Designing a nanobody against a zebrafish PH domain

The surface this nanobody covers is a patch of beta strands, rich in phenylalanines and other nonpolar side chains, with an acidic loop along one edge. It belongs to the PH domain of zebrafish Pleckstrin homology domain-containing family J member 1. All structures and binding outcomes here are computational predictions, and none has been measured.

Target sequence: PTQRAAELGMRGPKKGDVVKKRFVKLIVNFLFYFRTDEDEPIGALLLEQCRVEREDLQVFSIVFLDEAERKYLFECDSQEQCAEWIDAIIKASY

Starting nanobody: QVQLQESGGGLVQAGGSLRLSCAASGSDSSLAWMGWYRQAPGKQREFVAISFYDRLYYAGSVKGRFTISRDNAKNTVYLQMNSLEPEDTAVYYCNVLDRRDFYWGQGTQVTVSA

Predicted starting complex, target first:
């Protein structure tokens, strides 16, 4: 079952949020994130009505198309990993 | 190791209702994530409804017609499917998260005839 999983840097959309290392799993059309040392998930993002943006060579974001345009930022370990995550999320958001 | 048993599928005429159940065994705690996906012939598996902590998620195509609920004491999740349409025909899969591992059921067939 897991379509893709990795430890990524992740920043939530709230003012003052900072990048933290998270274990991130993509399952069909949900992106789950966990604290790296815990089994219980922190949250999940439903990949609907969103777009993926490349922010830097190893950084992408997911922007949800609501009034606030909530933006989650992700930092990868390589350009290749970043490209693979972008492609996977675009396909999952269909 | 978690084991899942779906039930409640079958053949129903358009406009009808079915209630699916999925019992999870082999976990010693309540499961944070329980829900339903479906896969029609020739299509990719798609999200139907999910219960995650205090949040409920529904696919747009089923919102207002389907209701997810759960019984934490039995580690069982339900899908009440009303106003069924032929386009709802698919194998419905239960999906749960125990710890960091996702588990899938074997599926139950739902067929909606015109």
């Amino acid at each position: 079952p897991t379509q893709r999983a990795a430890e990524l840097g992740m920043r939530g959309p709230k003012k003052g949020d900072v990048v933290k290392k998270r274990f991130v799993k993509l399952i069909v059309n949900f992106l789950f994130y966990f604290r790296t040392d815990e089994d219980e998930p922190i949250g999940a993002l439903l990949l609907e009505q969103c777009r993926v943006e490349r922010e830097d060579l190893q950084v992408f974001s997911i922007v949800f198309l609501d009034e606030a345009e909530r933006k989650y930022l992700f930092e990868c370990d390589s350009q290749e990993q970043c490209a693979e995550w972008i492609d996977a999320i675009i396909k999952a958001s269909y | 190791q978690v084991q899942l048993q779906e039930s409640g599928g079958g053949l129903v005429q358009a406009g009808g209702s079915l209630r699916l159940s999925c019992a999870a065994s082999g976990s010693d705690s309540s499961l944070a994530w329980m829900g339903w996906y479906r896969q029609a012939p020739g299509k990719q598996r798609e999200f139907v409804a999910i219960s995650f902590y205090d949040r409920l998620y529904y696919a747009g195509s089923v919102k207002g017609r389907f209701t997810i609920s759960r019984d934490n004491a039995k580690n069982t999740v339900y899908l009440q499917m009303n106003s069924l349409e032929p386009e709802d025909t698919a194998v419905y899969y239960c999906n749960v998260l125990d710890r960091r591992d996702f588990y899938w059921g074997q599926g139950t067939q739902v067929t909606v005839s015109a």

Residues are numbered sequentially along each chain, with no antibody numbering scheme. The target's strands present F30, F32 and F34, and the acidic loop runs from R35 to P41. The binder meets this surface with its three variable loops, CDR1 to CDR3, and part of its framework. Each mutant is built on the current lead and compared with it, beginning with the starting nanobody.

What does L31I do in the binder's CDR1? Predicted binding is unchanged. Neither leucine nor isoleucine makes a lasting contact with the target, so the shape of this side chain probably matters little. The lead keeps L31.

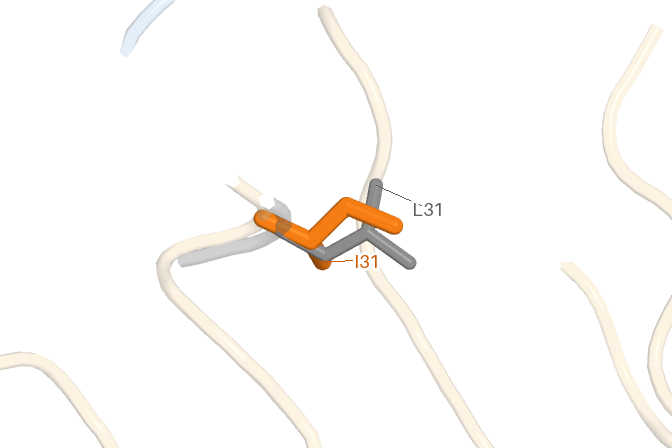
L31I, with the old side chain gray and the new one orange; target residues are blue in close-ups, but none is near enough to appear here. Each close-up shows one of several predicted models, with close polar atoms joined by dashes; the description keeps to bonds found in a majority of the models.

What happens when F52G removes an aromatic ring from CDR2? Computed binding stays about level. The phenylalanine lies against target P41, G43 and A44, and glycine gives up these contacts. Binder W33, however, leaves target F30 and picks up P41 and A44, while binder D101 gains a salt bridge to target K25. These shifts may make up for the missing ring. F52 stays.

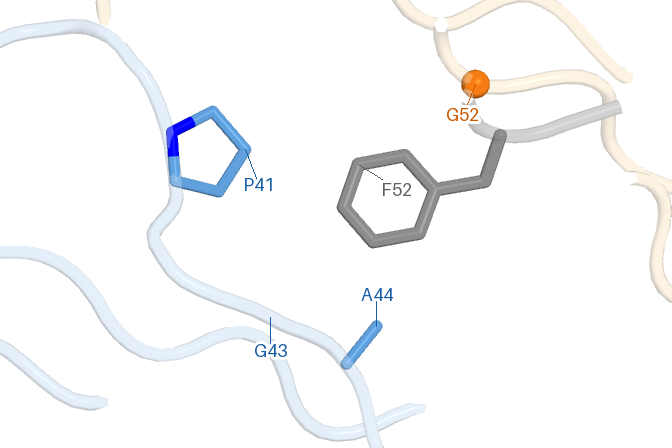
F52G, shown with target P41, G43 and A44.

How does proline fare at the same position, in F52P? It is predicted to impair binding. The mutant cannot be placed reliably on the target, so there are no new contacts to read. Since glycine is tolerated, losing the ring is an incomplete explanation, and proline's rigid backbone may distort CDR2.

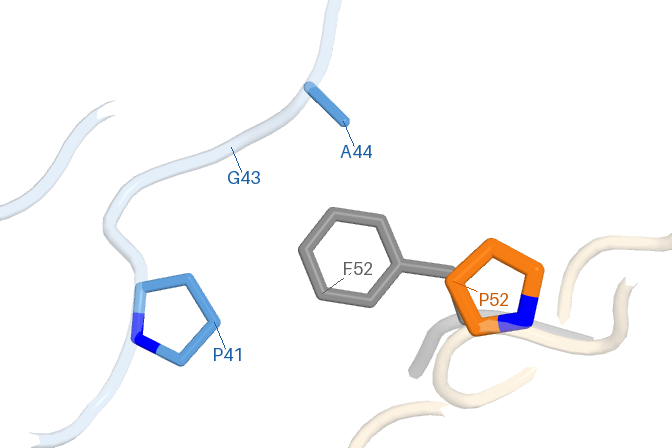
F52P beside target P41, G43 and A44.

Does L97I, a swap between isomers in CDR3, make a difference? Predicted affinity decreases. The leucine touches target F34 and P41, whereas the mutant has no dependable modelled position. Isoleucine is similarly nonpolar but branches closer to the backbone, which may suit this space less well.

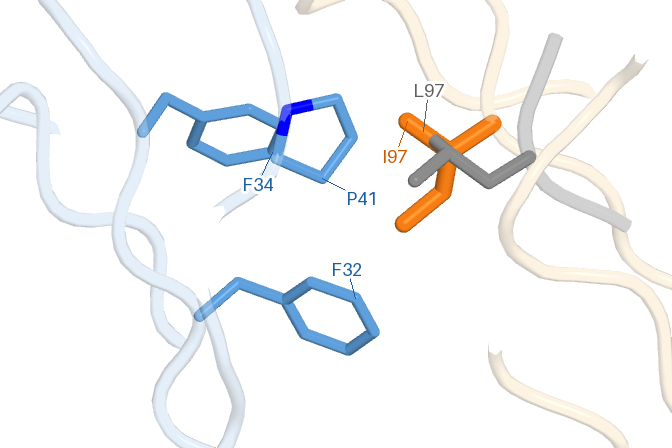
L97I with target F32, F34 and P41.

And what of a larger side chain there, with L97F? Computed binding goes down, and the model again settles on no trustworthy arrangement. A ring may be too bulky for the place leucine occupies by target F34 and P41. Together the two mutants suggest that shape matters here as well as hydrophobicity, and L97 remains.

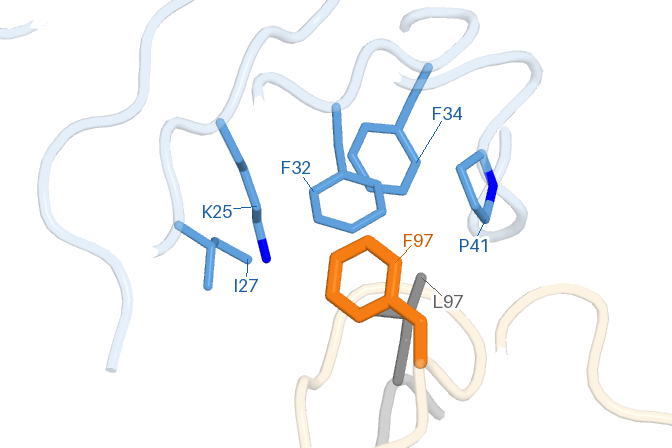
L97F among target K25, I27, F32, F34 and P41.

What follows when D101E lengthens an acidic side chain in CDR3? Predicted affinity holds steady. Aspartate only grazes target K25, while the longer glutamate forms a salt bridge with it. An exposed charge pair may gain little because both partners are already well solvated by water. The substitution is not kept.

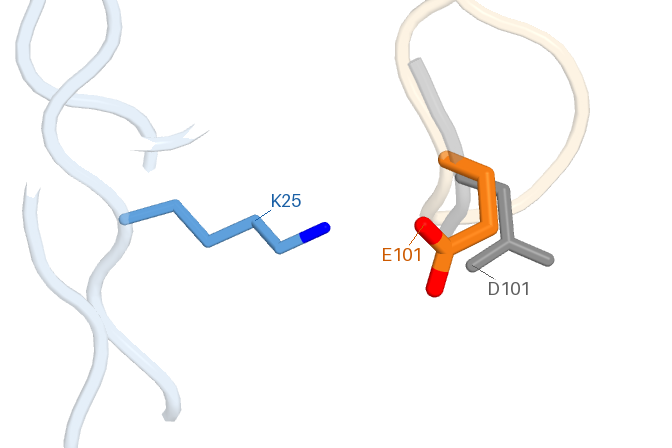
D101E next to target K25.

How does the design respond to an acid in CDR2, with F52E? Predicted binding is sharply reduced, and no reliable complex emerges. Target P41, G43 and A44, which the ring covers, offer no positive charge to balance a carboxylate, and the acidic loop is close. An unwelcome charge would explain why glutamate fares so much worse than glycine.

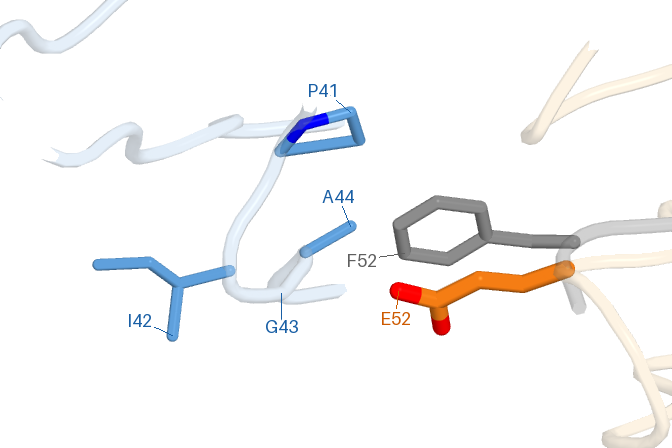
F52E alongside target P41, I42, G43 and A44.

What is the effect of D101G, which removes a CDR3 side chain? It is predicted to impair binding. The aspartate's light contact with target K25 hardly explains this, and the mutant's placement is too uncertain to help. Because glutamate is tolerated, either an acid is useful here or glycine leaves the loop too flexible.

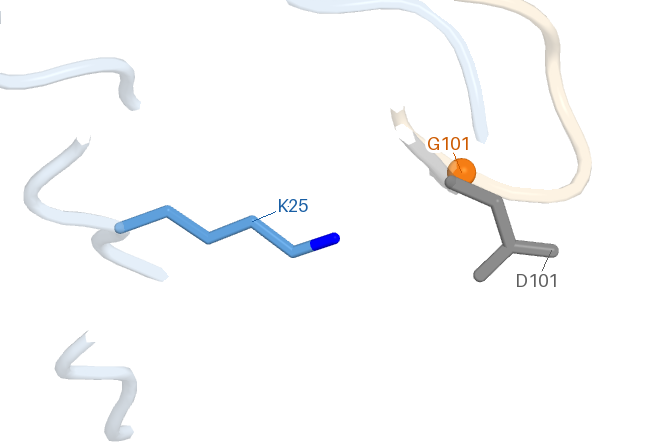
D101G near target K25.

What happens when W33V trades a large CDR1 residue for a small one? Predicted affinity increases greatly. Tryptophan touches target F30 and F32, and valine retains only F32, but binder I50 and F52 now reach F32 as well. The bulky ring may have been keeping its neighbours from closing around that phenylalanine. This mutant becomes the current lead.

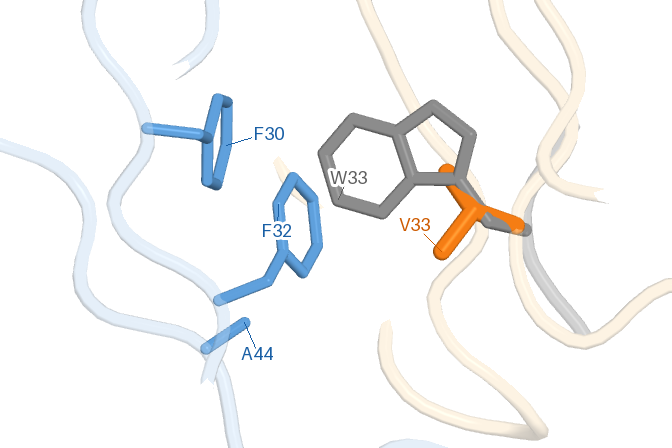
W33V with target F30, F32 and A44.

How does F102M, replacing a CDR3 ring with a flexible chain, turn out? Predicted binding is improved. Phenylalanine contacts target K25, I27 and F32, and methionine keeps I27 and F32. Elsewhere, binder Y37 gains a hydrogen bond to target N29, while binder L97 loses target F34 and binder Y53 no longer rests against target P41. Methionine may adapt better to the strands, letting the framework settle. The current lead now carries W33V and F102M.

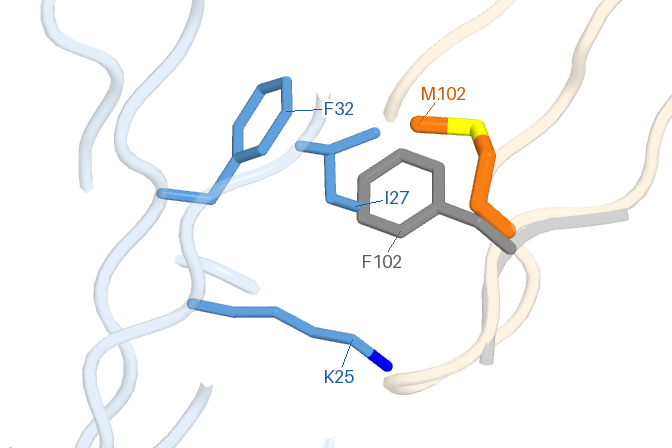
F102M facing target K25, I27 and F32.

What does Y53L do in CDR2? Computed binding goes down. Tyrosine hydrogen bonds to target E40 and the backbone of P41, whereas leucine, with no polar group, merely brushes E40. Binder I50 and F52 also lose target F32, suggesting that the tyrosine helps position the whole loop.

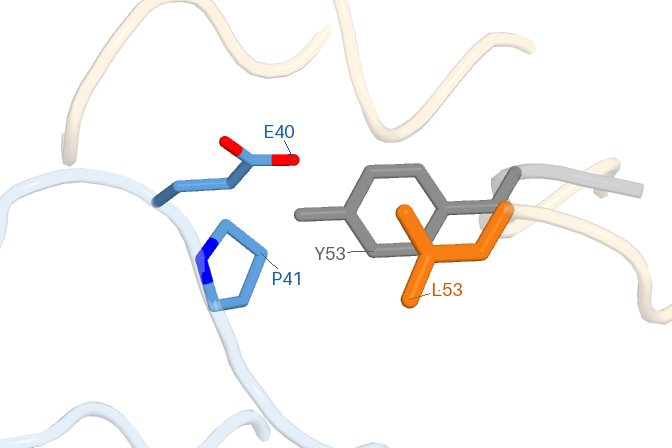
Y53L beside target E40 and P41.

What comes of placing glutamate in CDR1, with A32E? Predicted affinity decreases steeply. The small alanine sits against target P41, but glutamate finds no stable partner. Binder Y53 loses its hydrogen bond to the P41 backbone, and binder I50 loses target F32. A longer, negative side chain so near target E40 probably brings both crowding and repulsion.

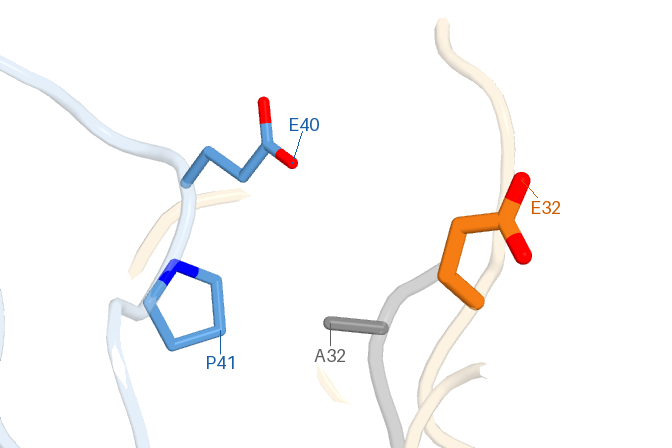
A32E with target E40 and P41.

How does the shorter acid behave in CDR2, with F52D? It is predicted to impair binding severely. In the current lead, the ring spans target F32 and P41 through A44, while the mutant yields no credible binding geometry. As with glutamate, the likely problem is a negative charge on a largely nonpolar patch beside an acidic loop.

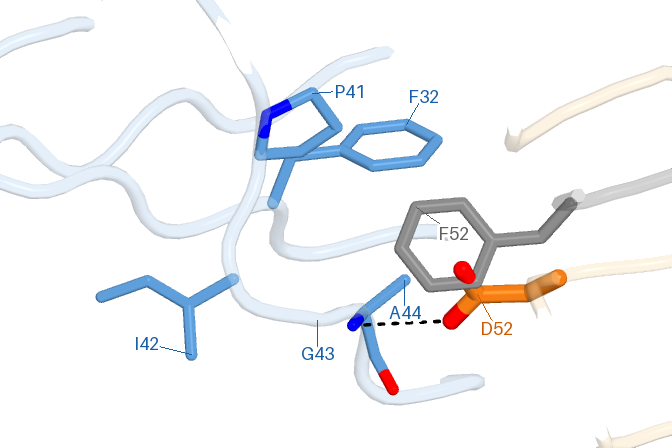
F52D among target F32, P41, I42, G43 and A44.

What about a positive charge in CDR2, with Y53R? Predicted binding is reduced. Arginine preserves the hydrogen bond to the backbone of target P41 but loses the one to E40, and forms no salt bridge in its place. Binder I50 and F52 again lose target F32. Opposite charge alone seems no substitute for tyrosine's geometry.

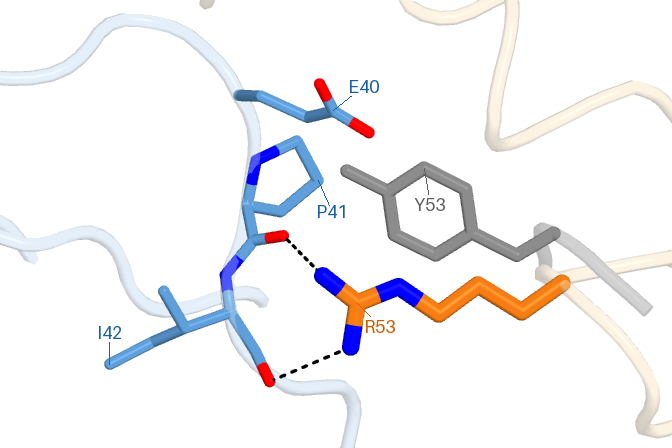
Y53R near target E40, P41 and I42.

What happens when R100D reverses a charge in CDR3? Computed binding goes down a long way. Arginine lies against target F23 and F34, forms a salt bridge with D39, and hydrogen bonds to the backbones of R35, T36 and E38. Aspartate keeps the position's backbone bond to target K25, adds a salt bridge to that lysine and gains a backbone bond to D39. However, it loses F23 and the arginine's network, which probably anchors the binder in the acidic loop.

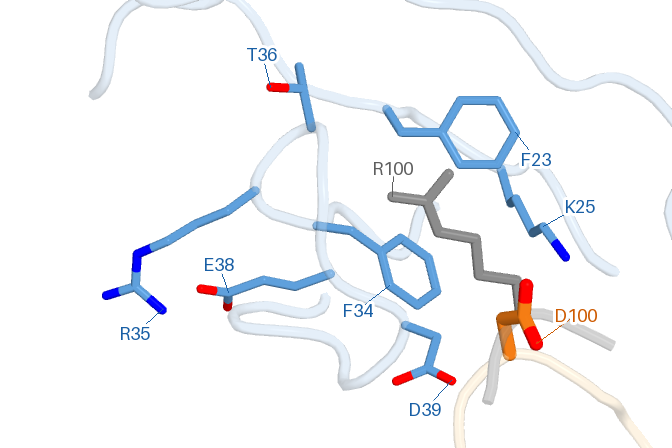
R100D with target F23, K25, F34, R35, T36, E38 and D39.

Does I50M alter how CDR2 performs? Predicted binding is unchanged. Methionine covers target F30 and F32 just as isoleucine does, so either nonpolar chain appears adequate. Binder Y37 adds a contact with target N29 while binder F52 loses target F32. The lead keeps I50.

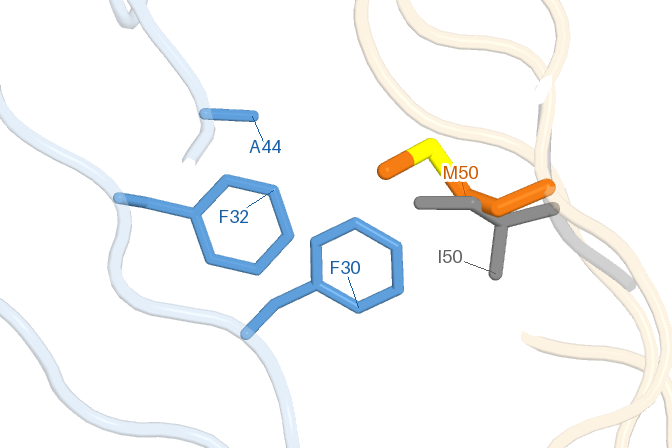
I50M against target F30, F32 and A44.

What is the result of Y57F, which removes a hydroxyl from CDR2? Predicted affinity is essentially the same. Both rings rest on target F30 and L46, and no other contact changes. The ring seems to do the work here, with little help from the hydroxyl. Y57 is retained.

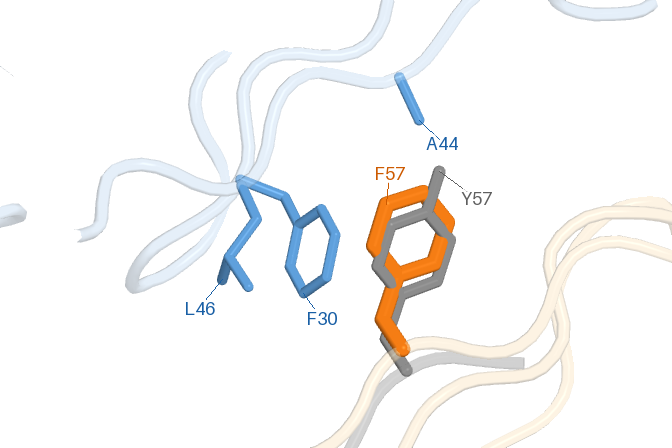
Y57F beside target F30, A44 and L46.

And how does S30F fare in CDR1? Computed binding barely moves. The serine's hydrogen bond to target E40 disappears, and the new ring finds no lasting contact, though binder Y53 regains its nonpolar contact with target P41. The serine's bond appears dispensable, but the substitution offers no reason to replace it.

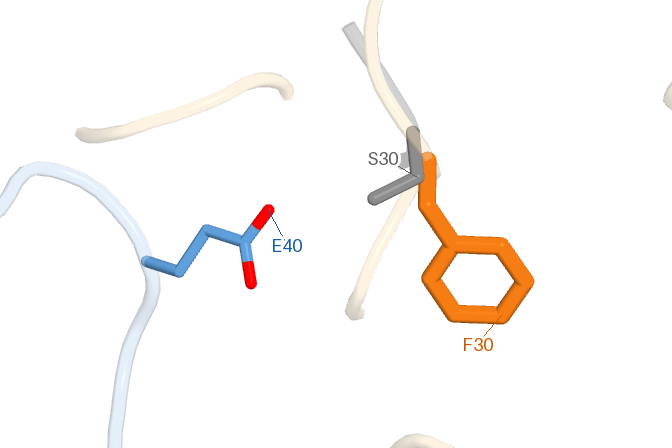
S30F next to target E40.

What does methionine do in CDR2, with Y53M? Predicted affinity decreases. The tyrosine's hydrogen bonds to target E40 and P41 give way to a faint touch on P41. Leucine, arginine and methionine all lose the E40 bond, and with each, binder I50 and F52 lose target F32. Tyrosine therefore seems to link polar recognition of the loop with a close fit on the strands.

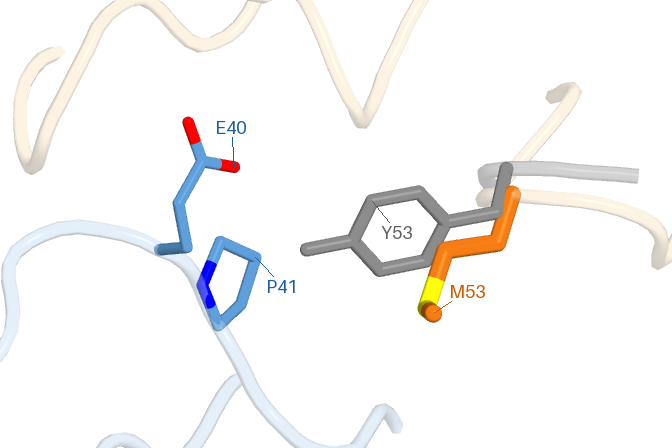
Y53M with target E40 and P41.

The best design overall carries W33V and F102M. Its predicted binding is greatly improved over the starting nanobody, and its interface is modelled with confidence.

Final nanobody: QVQLQESGGGLVQAGGSLRLSCAASGSDSSLAVMGWYRQAPGKQREFVAISFYDRLYYAGSVKGRFTISRDNAKNTVYLQMNSLEPEDTAVYYCNVLDRRDMYWGQGTQVTVSA

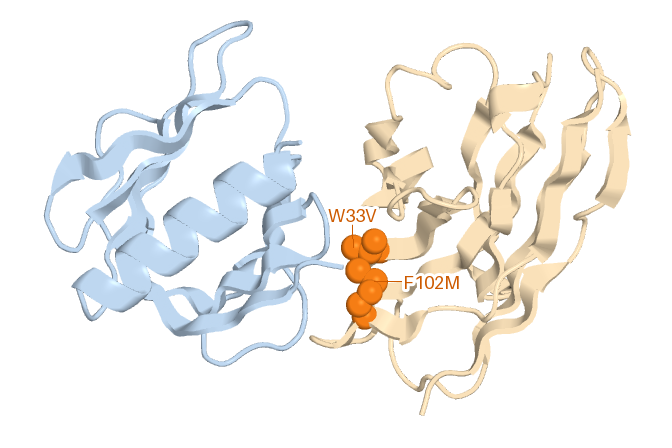
The whole final complex, with the target pale blue, the binder pale orange and the side chains that differ from the start as orange spheres.

On the target's strands, the predictions favor well-fitting nonpolar side chains over sheer bulk. Binder V33, I50, F52 and M102 gather around target F32, with the small valine giving the largest predicted gain. Position 50 accepts isoleucine or methionine, position 57 accepts tyrosine or phenylalanine, and position 97 prefers leucine to either replacement tried. Framework Y37, F47 and W104 cover target V28 to F30 and L46, although their importance is untested.

At the acidic loop, the predictions favor arginine at binder position 100, tyrosine at 53 and the small alanine at 32, with an acid at 101 facing target K25. Positions 30 and 31 tolerate the changes tried. They argue most strongly against negative charge at 32, 52 or 100, and also against proline at 52, glycine at 101 and a return to tryptophan at 33.